The starting design is a nanobody that has no reliably modelled way of sitting on its target, a DUF4387 domain-containing protein.

The target sequence: MSKLVELASTIRSKNAGVDHITFDILFSDPAAYEQVKASHVLTPERVAGLYHVAPERVVRFVTFDPARAIKFTIRRDQPSGSPGEGDVMGSQQYAPLLDLEVSG

The starting nanobody: EVQLVESGGGLVQPGGSLTLSCAASGFTLIFDFMAWYRQAPGKKRELVAGVFQPGLTKYMDSVKGRFTISRDNAKNSVYLQMNSLRAEDTAVYYCAAWYIDGNKRILEYWGQGTLVTVSS

Backbone model:
């Protein structure tokens, strides 16, 4: 078992418009990319559960082989920059991904 | 329909610089990933540099520090600044762009290529 943070070369989140957050997981090592895909640690259902949102709020989920990347977008309940928002750029939302256990 | 048109290729001496440009027409949305690939004779086409919306970049190792990719979403354009050119950079350079249409489909478009020759 390895943690996602140990297998990925980049894990990032950022706001995509007023109510969406996009996540990018990039891999330099082709074997790590294939391991993460085969493990199903990242699926629309798993990320919905991880972020405590209804499954339909995972509005984009793709494995993008040309760049060895997994990308997904979540529609949040509150717009970015709302009162009480501590992460106005959405750049800290990837933290729950770091410790995901990947079989393999 | 959708067209990607590269420009800026040519003959350059080793150590020189070129800027490649690629403009997309016939597409009114913002591409999720735009990239430059290259193919030398007898070699496989390889990713040189790519840029995700909103701005995450990726480079092949041999071009890091020498090449810079950037994009202009208002013009649906991507650029490759190539500095410190070497003979091994000689290739046909292709612009490519991808749009992710929800969870179901990735639309993929390619340009016709522009030749870069690095020779003394």
């Amino acid at each position: 078992m390895s943690k996602l943070v140990e297998l990925a070369s980049t894990i990032r989140s950022k706001n995509a418009g007023v109510d969406h957050i996009t996540f990018d997981i990039l891999f330099s090592d082709p074997a790590a990319y294939e391991q993460v895909k085969a493990s199903h640690v990242l699926t629309p259902e798993r990320v919905a559960g991880l972020y405590h949102v209804a499954p339909e709020r995972v509005v984009r989920f793709v494995t993008f082989d040309p760049a060895r990347a997994i990308k997904f977008t979540i529609r949040r309940d509150q717009p970015s920059g709302s009162p009480g928002e501590g992460d106005v750029m959405g750049s800290q939302q990837y933290a729950p991904l770091l410790d995901l256990e990947v079989s393999g | 329909e959708v067209q990607l048109v590269e420009s800026g290729g040519g003959l350059v001496q080793p150590g020189g610089s070129l800027t490649l440009s690629c403009a997309a027409s016939g597409f009114t949305l913002i591409f999720d990933f735009m990239a430059w690939y290259r193919q030398a004779p007898g070699k496989k086409r390889e990713l040189v540099a790519g840029v995700f919306q909103p701005g995450l970049t990726k480079y092949m190792d041999s071009v890091k520090g020498r090449f810079t990719i950037s994009r202009d979403n208002a013009k649906n354009s991507v650029y490759l600044q190539m500095n410190s050119l070497r003979a091994e950079d000689t290739a046909v350079y292709y612009c490519a762009a991808w749009y992710i249409d929800g969870n179901k489909r990735i639309l993929e478009y390619w340009g016709q290529g522009t030749l870069v020759t690095v020779s003394s």

All structures and binding outcomes here are computational estimates, and none has been tested by experiment. Residues are numbered sequentially along each chain, not by an antibody scheme. Each design is made from, and compared with, the best one so far, the incumbent.

Changing lysine 104 to leucine in the nanobody's CDR3 is predicted to be beneficial. The complex now takes a defined pose, with Leu104 lying against the target's Arg60. A plausible reading is that lysine brought positive charge too near that arginine, whereas leucine can rest on its aliphatic stem without repulsion. This design becomes the incumbent.

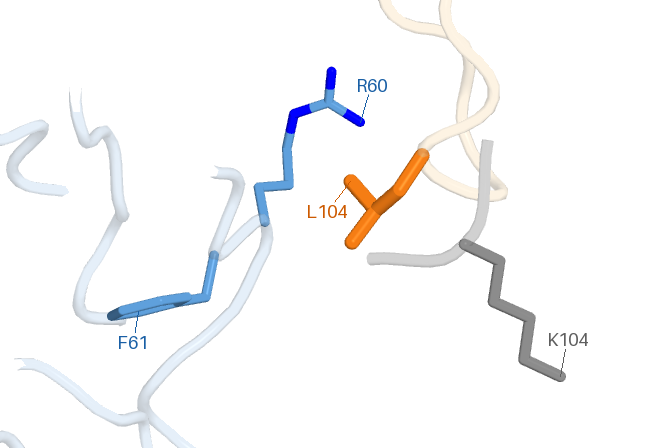
Lysine 104 to leucine, with the old side chain in gray, the new one in orange, and target residues Arg60 and Phe61 in blue. Each close-up shows one of several predicted models, with close polar atoms joined by dashes; the text goes by what most predictions agree on, which may be fewer bonds.

In CDR1, phenylalanine 33 to isoleucine gives a large predicted loss. Phe33 rests on the target's Phe64 and Ala67, where a strand runs into a short helix, and with isoleucine the nanobody can no longer be placed reliably. Hydrophobicity alone seems insufficient here, so Phe33 stays.

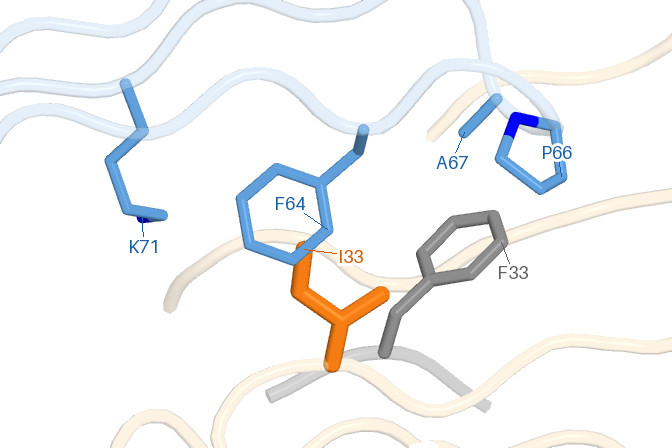
Phenylalanine 33 to isoleucine, beside target residues Phe64, Pro66, Ala67 and Lys71.

Two CDR3 substitutions together, glycine 102 to glutamate and leucine 104 to methionine, are predicted to be deleterious. Gly102 only grazes the target's Arg60, and Glu102 finds no lasting partner. Met104 keeps the contact with Arg60 and reaches the target's Val62, while the binder's Lys58 settles against target Ala67. These added contacts do not explain the loss, and neither substitution can be blamed alone. The pair is dropped.

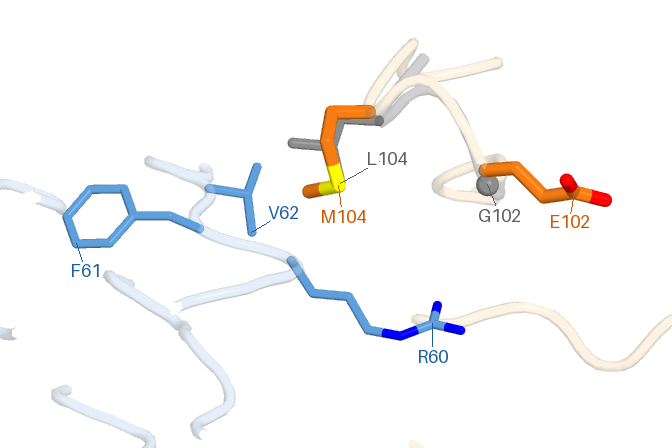
Leucine 104 to methionine and glycine 102 to glutamate, with target residues Arg60, Phe61 and Val62.

A large predicted loss follows from changing leucine 56 to phenylalanine in CDR2. Leu56 fits against the strand residues Arg12, Asp24 and Leu26 of the target, and the phenylalanine design has no well-defined pose. A rigid, flat ring may suit this surface less well than a branched aliphatic side chain. The incumbent keeps Leu56.

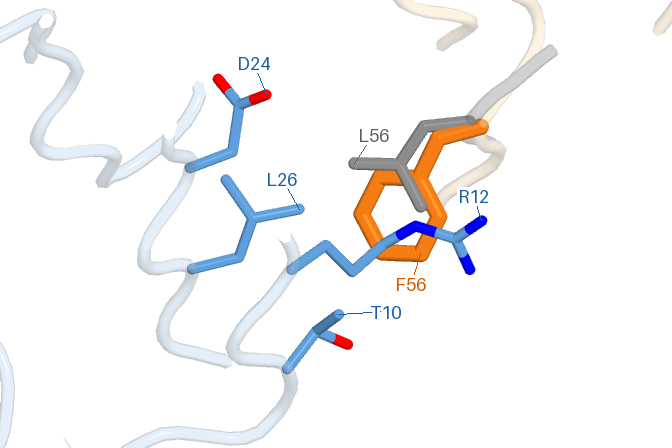
Leucine 56 to phenylalanine, near the target's Thr10, Arg12, Asp24 and Leu26.

Phenylalanine 33 to alanine is predicted to be strongly deleterious. A methyl group replaces the side chain that meets the target's Phe64 and Ala67, and the pose becomes uncertain. Taken with the isoleucine result, this suggests that the site needs the reach and broad face of the ring. Phe33 is retained.

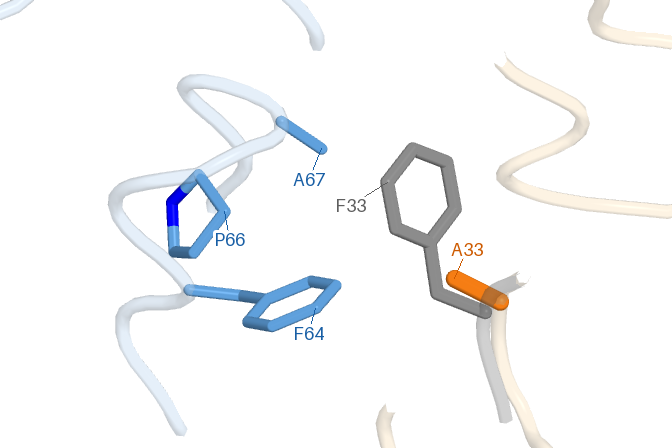
Phenylalanine 33 to alanine, with the target's Phe64, Pro66 and Ala67.

Combining phenylalanine 33 to isoleucine with glycine 102 to tyrosine produces a large predicted loss. The incumbent's contacts from Phe33 to target Phe64 and Ala67, and its faint one from Gly102 to target Arg60, give way to an unsettled complex. Ile33 does this by itself, so all we learn about Tyr102 is that it offers no rescue. Neither is kept.

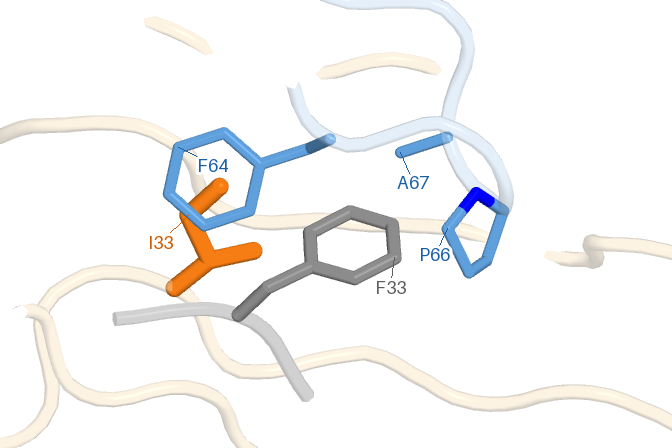
Phenylalanine 33 to isoleucine, shown against target residues Phe64, Pro66 and Ala67.

Phenylalanine 33 to isoleucine, paired with lysine 58 to glutamate in CDR2, is predicted to be strongly deleterious. Lys58 hydrogen-bonds to the backbone of the target's Phe27 and Ala67, although it sits near the like charge of target Arg68. Glutamate might suit that arginine, but it cannot donate hydrogen bonds to backbone carbonyls. No dependable pose emerges, and with Ile33 present the effect of Glu58 cannot be separated. The incumbent stands.

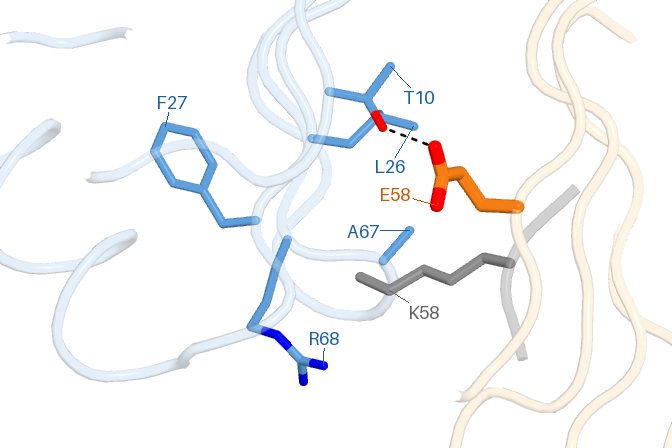
Lysine 58 to glutamate, among target residues Thr10, Leu26, Phe27, Ala67 and Arg68.

The design carrying leucine 56 to tryptophan and lysine 58 to serine shows a predicted loss. Trp56 still meets the target's Arg12 and Asp24 but gives up Leu26. Ser58, probably too short to reach, loses the hydrogen bonds to the target backbone at Phe27 and Ala67. Either substitution could be responsible, and both are set aside.

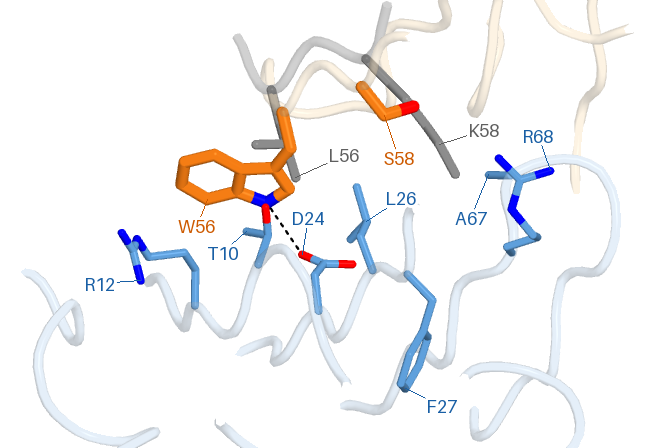
Leucine 56 to tryptophan and lysine 58 to serine, with target residues Thr10, Arg12, Asp24, Leu26, Phe27, Ala67 and Arg68.

In CDR2, phenylalanine 52 to tyrosine gives a predicted gain. Phe52 touches the target's Phe64, Ala67 and Lys71. Tyr52 keeps Phe64 and Ala67, leaves Lys71, lies against Asp24, Leu26 and Ala69, and hydrogen-bonds to Asp24. The hydroxyl probably gives that carboxylate a partner while the ring continues to serve the hydrophobic patch. Elsewhere, the binder's Phe33 gains contact with target Pro66, and its Ile100 with target Phe64. Tyr52 joins Leu104 in the incumbent.

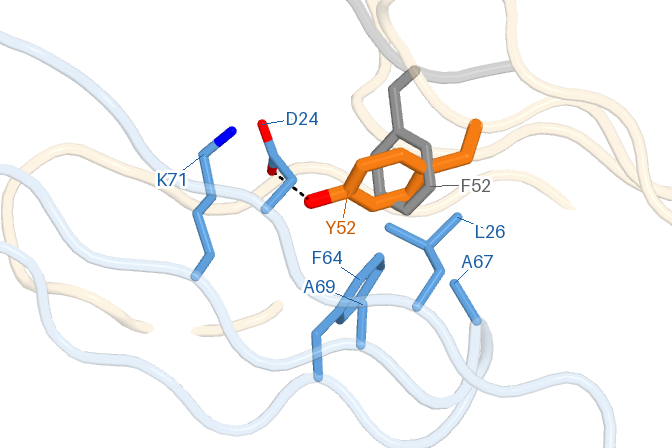
Phenylalanine 52 to tyrosine, surrounded by the target's Asp24, Leu26, Phe64, Ala67, Ala69 and Lys71.

Proline 54 to aspartate, in the same loop, is predicted to be strongly deleterious. Pro54 leans on the target's Arg12 and hydrogen-bonds to it through its own backbone, whereas Asp54 holds no stable contact. The pose shifts, and the binder's Tyr52 loses its hydrogen bond to target Asp24 and its packing against Asp24 and Phe64. Proline's rigidity may be what holds CDR2 in shape, and it stays.

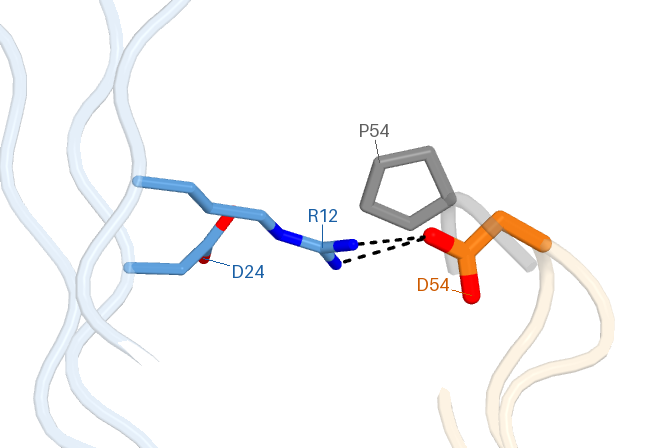
Proline 54 to aspartate, near target residues Arg12 and Asp24.

Changing proline 54 to glutamine brings a large predicted loss. The incumbent meets the target's Arg12 here, but the glutamine design cannot be positioned with confidence. Since glutamine is uncharged, the common problem is more likely the removal of proline than the charge on aspartate. The incumbent is unchanged.

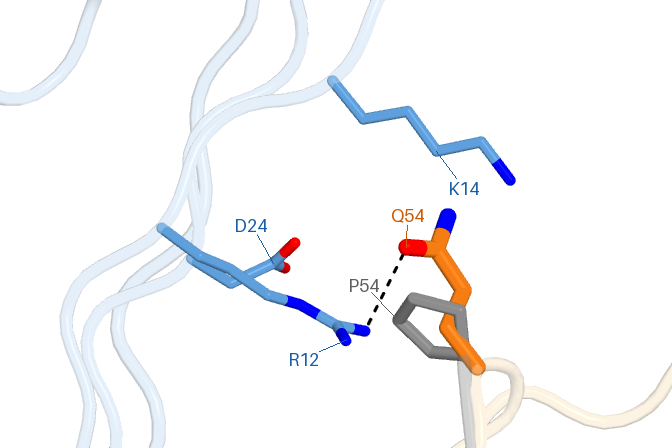
Proline 54 to glutamine, with the target's Arg12, Lys14 and Asp24.

Tryptophan 98 to phenylalanine and glycine 102 to glutamate, both in CDR3, are together predicted to be beneficial. Phe98 covers the target's Phe64 and Pro66 as tryptophan did, and Glu102, like glycine, merely brushes target Arg60. The new contacts lie elsewhere, between the binder's Asp32 and target Phe64, and between its Ile106 and target Pro66. A smaller ring may let these neighbours close in, but no design isolates Phe98, so the credit belongs to the pair. Both enter the incumbent.

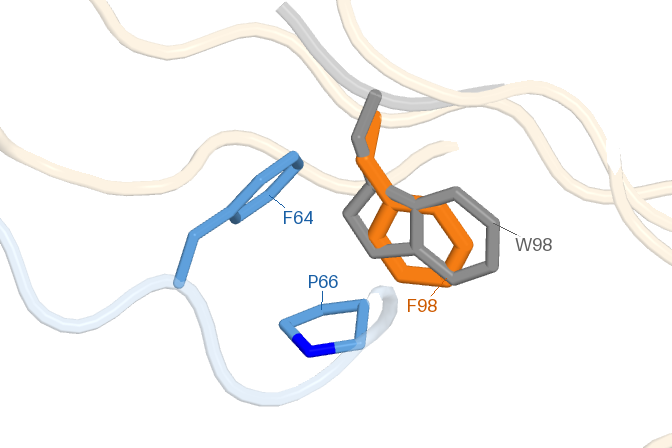
Tryptophan 98 to phenylalanine, beside target residues Phe64 and Pro66.

On this background, proline 54 to aspartate gives a large predicted loss. Pro54 now has no persistent contact with the target, while Asp54 forms a salt bridge with target Arg12. The binder's Ile100 also reaches target Lys71, and its Tyr52 gains a hydrogen bond to the backbone of target Ala67. However, Tyr52 again loses its hydrogen bond to Asp24 and its packing against Asp24 and Phe64. The salt bridge apparently cannot pay for disturbing that tyrosine, which supports a structural role for proline. Pro54 is kept.

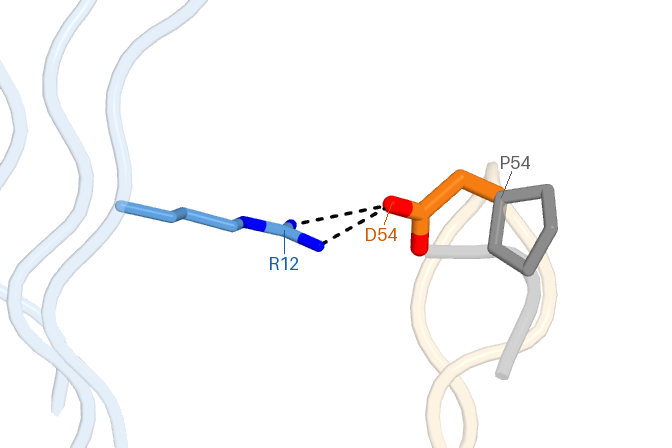
Proline 54 to aspartate, with the target's Arg12.

Leucine 104 to tyrosine is predicted to be deleterious. Tyr104 preserves the packing against target Arg60, adds a hydrogen bond to its backbone and reaches target Val62, while the binder's Leu56 picks up target Thr10. Against this, the backbone of the binder's Asp101 loses its hydrogen bond to Arg60. The larger side chain may gain its contacts at the expense of how the loop sits, and Leu104 remains.

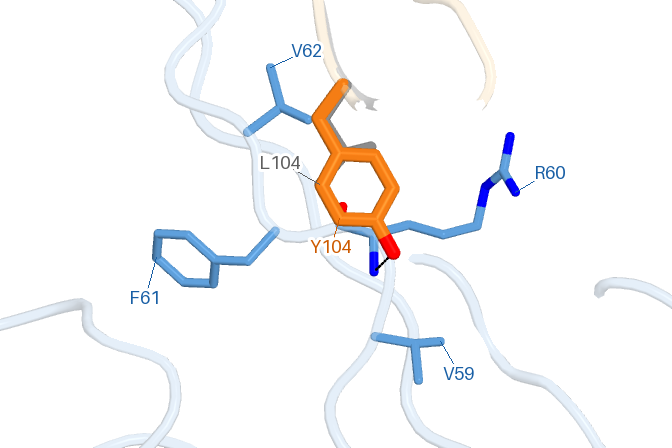
Leucine 104 to tyrosine, alongside target residues Val59, Arg60, Phe61 and Val62.

For glutamine 53 to aspartate in CDR2, the result is a predicted loss. Gln53 hydrogen-bonds to the target's Arg12, which Asp53 scarcely reaches. The charges are complementary, but aspartate is a methylene shorter, and length seems to matter more here. Gln53 stays.

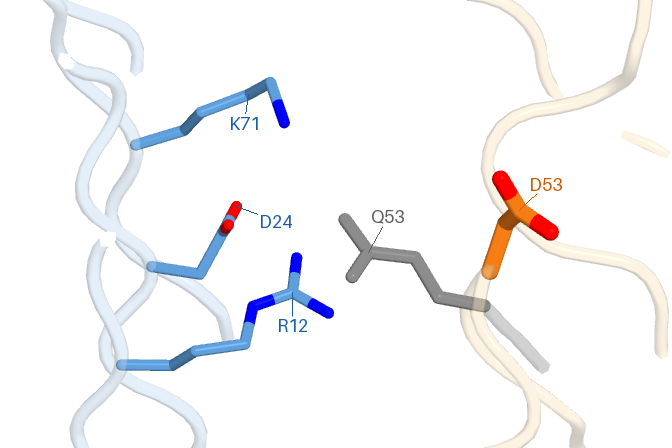
Glutamine 53 to aspartate, near the target's Arg12, Asp24 and Lys71.

Leucine 56 to isoleucine is predicted to be neutral. In the incumbent, Leu56 rests on the target's Leu26. Ile56 keeps that contact and adds target Arg12 without evident benefit. The position appears to accept either branched aliphatic residue, and leucine is carried forward.

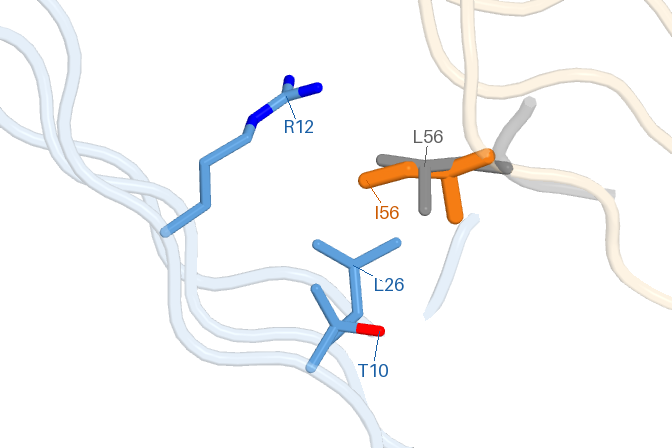
Leucine 56 to isoleucine, with target residues Thr10, Arg12 and Leu26.

Glutamate 102 to arginine with isoleucine 106 to arginine, both in CDR3, yields a large predicted loss. Glu102 only skims the target's Arg60, whereas Ile106 sits on the target's Phe64 and Pro66. With both arginines, the model finds no convincing placement. Repulsion near Arg60 and a charge on the hydrophobic patch are both plausible causes, and this design cannot distinguish them. Neither substitution is kept.

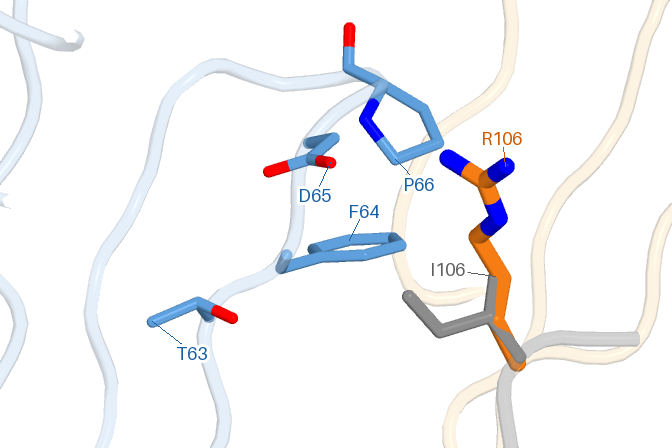
Isoleucine 106 to arginine, with the variant laid onto the incumbent's pose beside target residues Thr63, Phe64, Asp65 and Pro66.

The best design overall therefore carries phenylalanine 52 to tyrosine, tryptophan 98 to phenylalanine, glycine 102 to glutamate and lysine 104 to leucine. It represents a large predicted gain over the start, and its interface is modelled with confidence.

Its sequence: EVQLVESGGGLVQPGGSLTLSCAASGFTLIFDFMAWYRQAPGKKRELVAGVYQPGLTKYMDSVKGRFTISRDNAKNSVYLQMNSLRAEDTAVYYCAAFYIDENLRILEYWGQGTLVTVSS

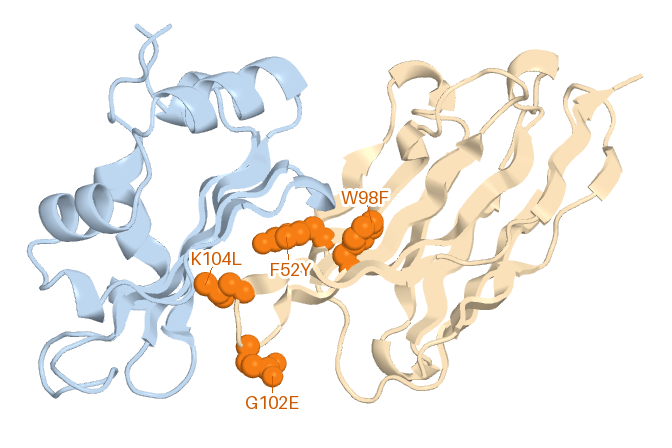
The whole final complex, with the target in pale blue, the binder in pale orange and the side chains that differ from the start as orange spheres.

The predictions favor a binder that surrounds the target's hydrophobic patch at Phe64, Pro66 and Ala67. The nanobody does this with the rings of Phe33, Tyr52 and Phe98, supported by Ile100, Ile106 and a contact from Asp32. Position 33 prefers phenylalanine to the smaller aliphatic residues tried, and position 52 prefers tyrosine, whose hydroxyl can reach target Asp24. In the rest of CDR2, the favored arrangement has a glutamine at 53 long enough to bond to target Arg12, proline at 54, and leucine or isoleucine at 56 against target Leu26. Lys58 supplies hydrogen bonds to the target backbone, though its contribution is never tested alone. Beside target Arg60, the models favor leucine at 104 with the Asp101 backbone hydrogen bond intact, while Glu102 contributes little direct contact.

The predictions argue against replacing Phe33 or Pro54, against an aromatic ring at 56, against lysine or tyrosine at 104, and against the pair of arginines at 102 and 106. They also suggest that a new salt bridge or hydrogen bond is a poor trade when it displaces contacts that already seat the loops on this target.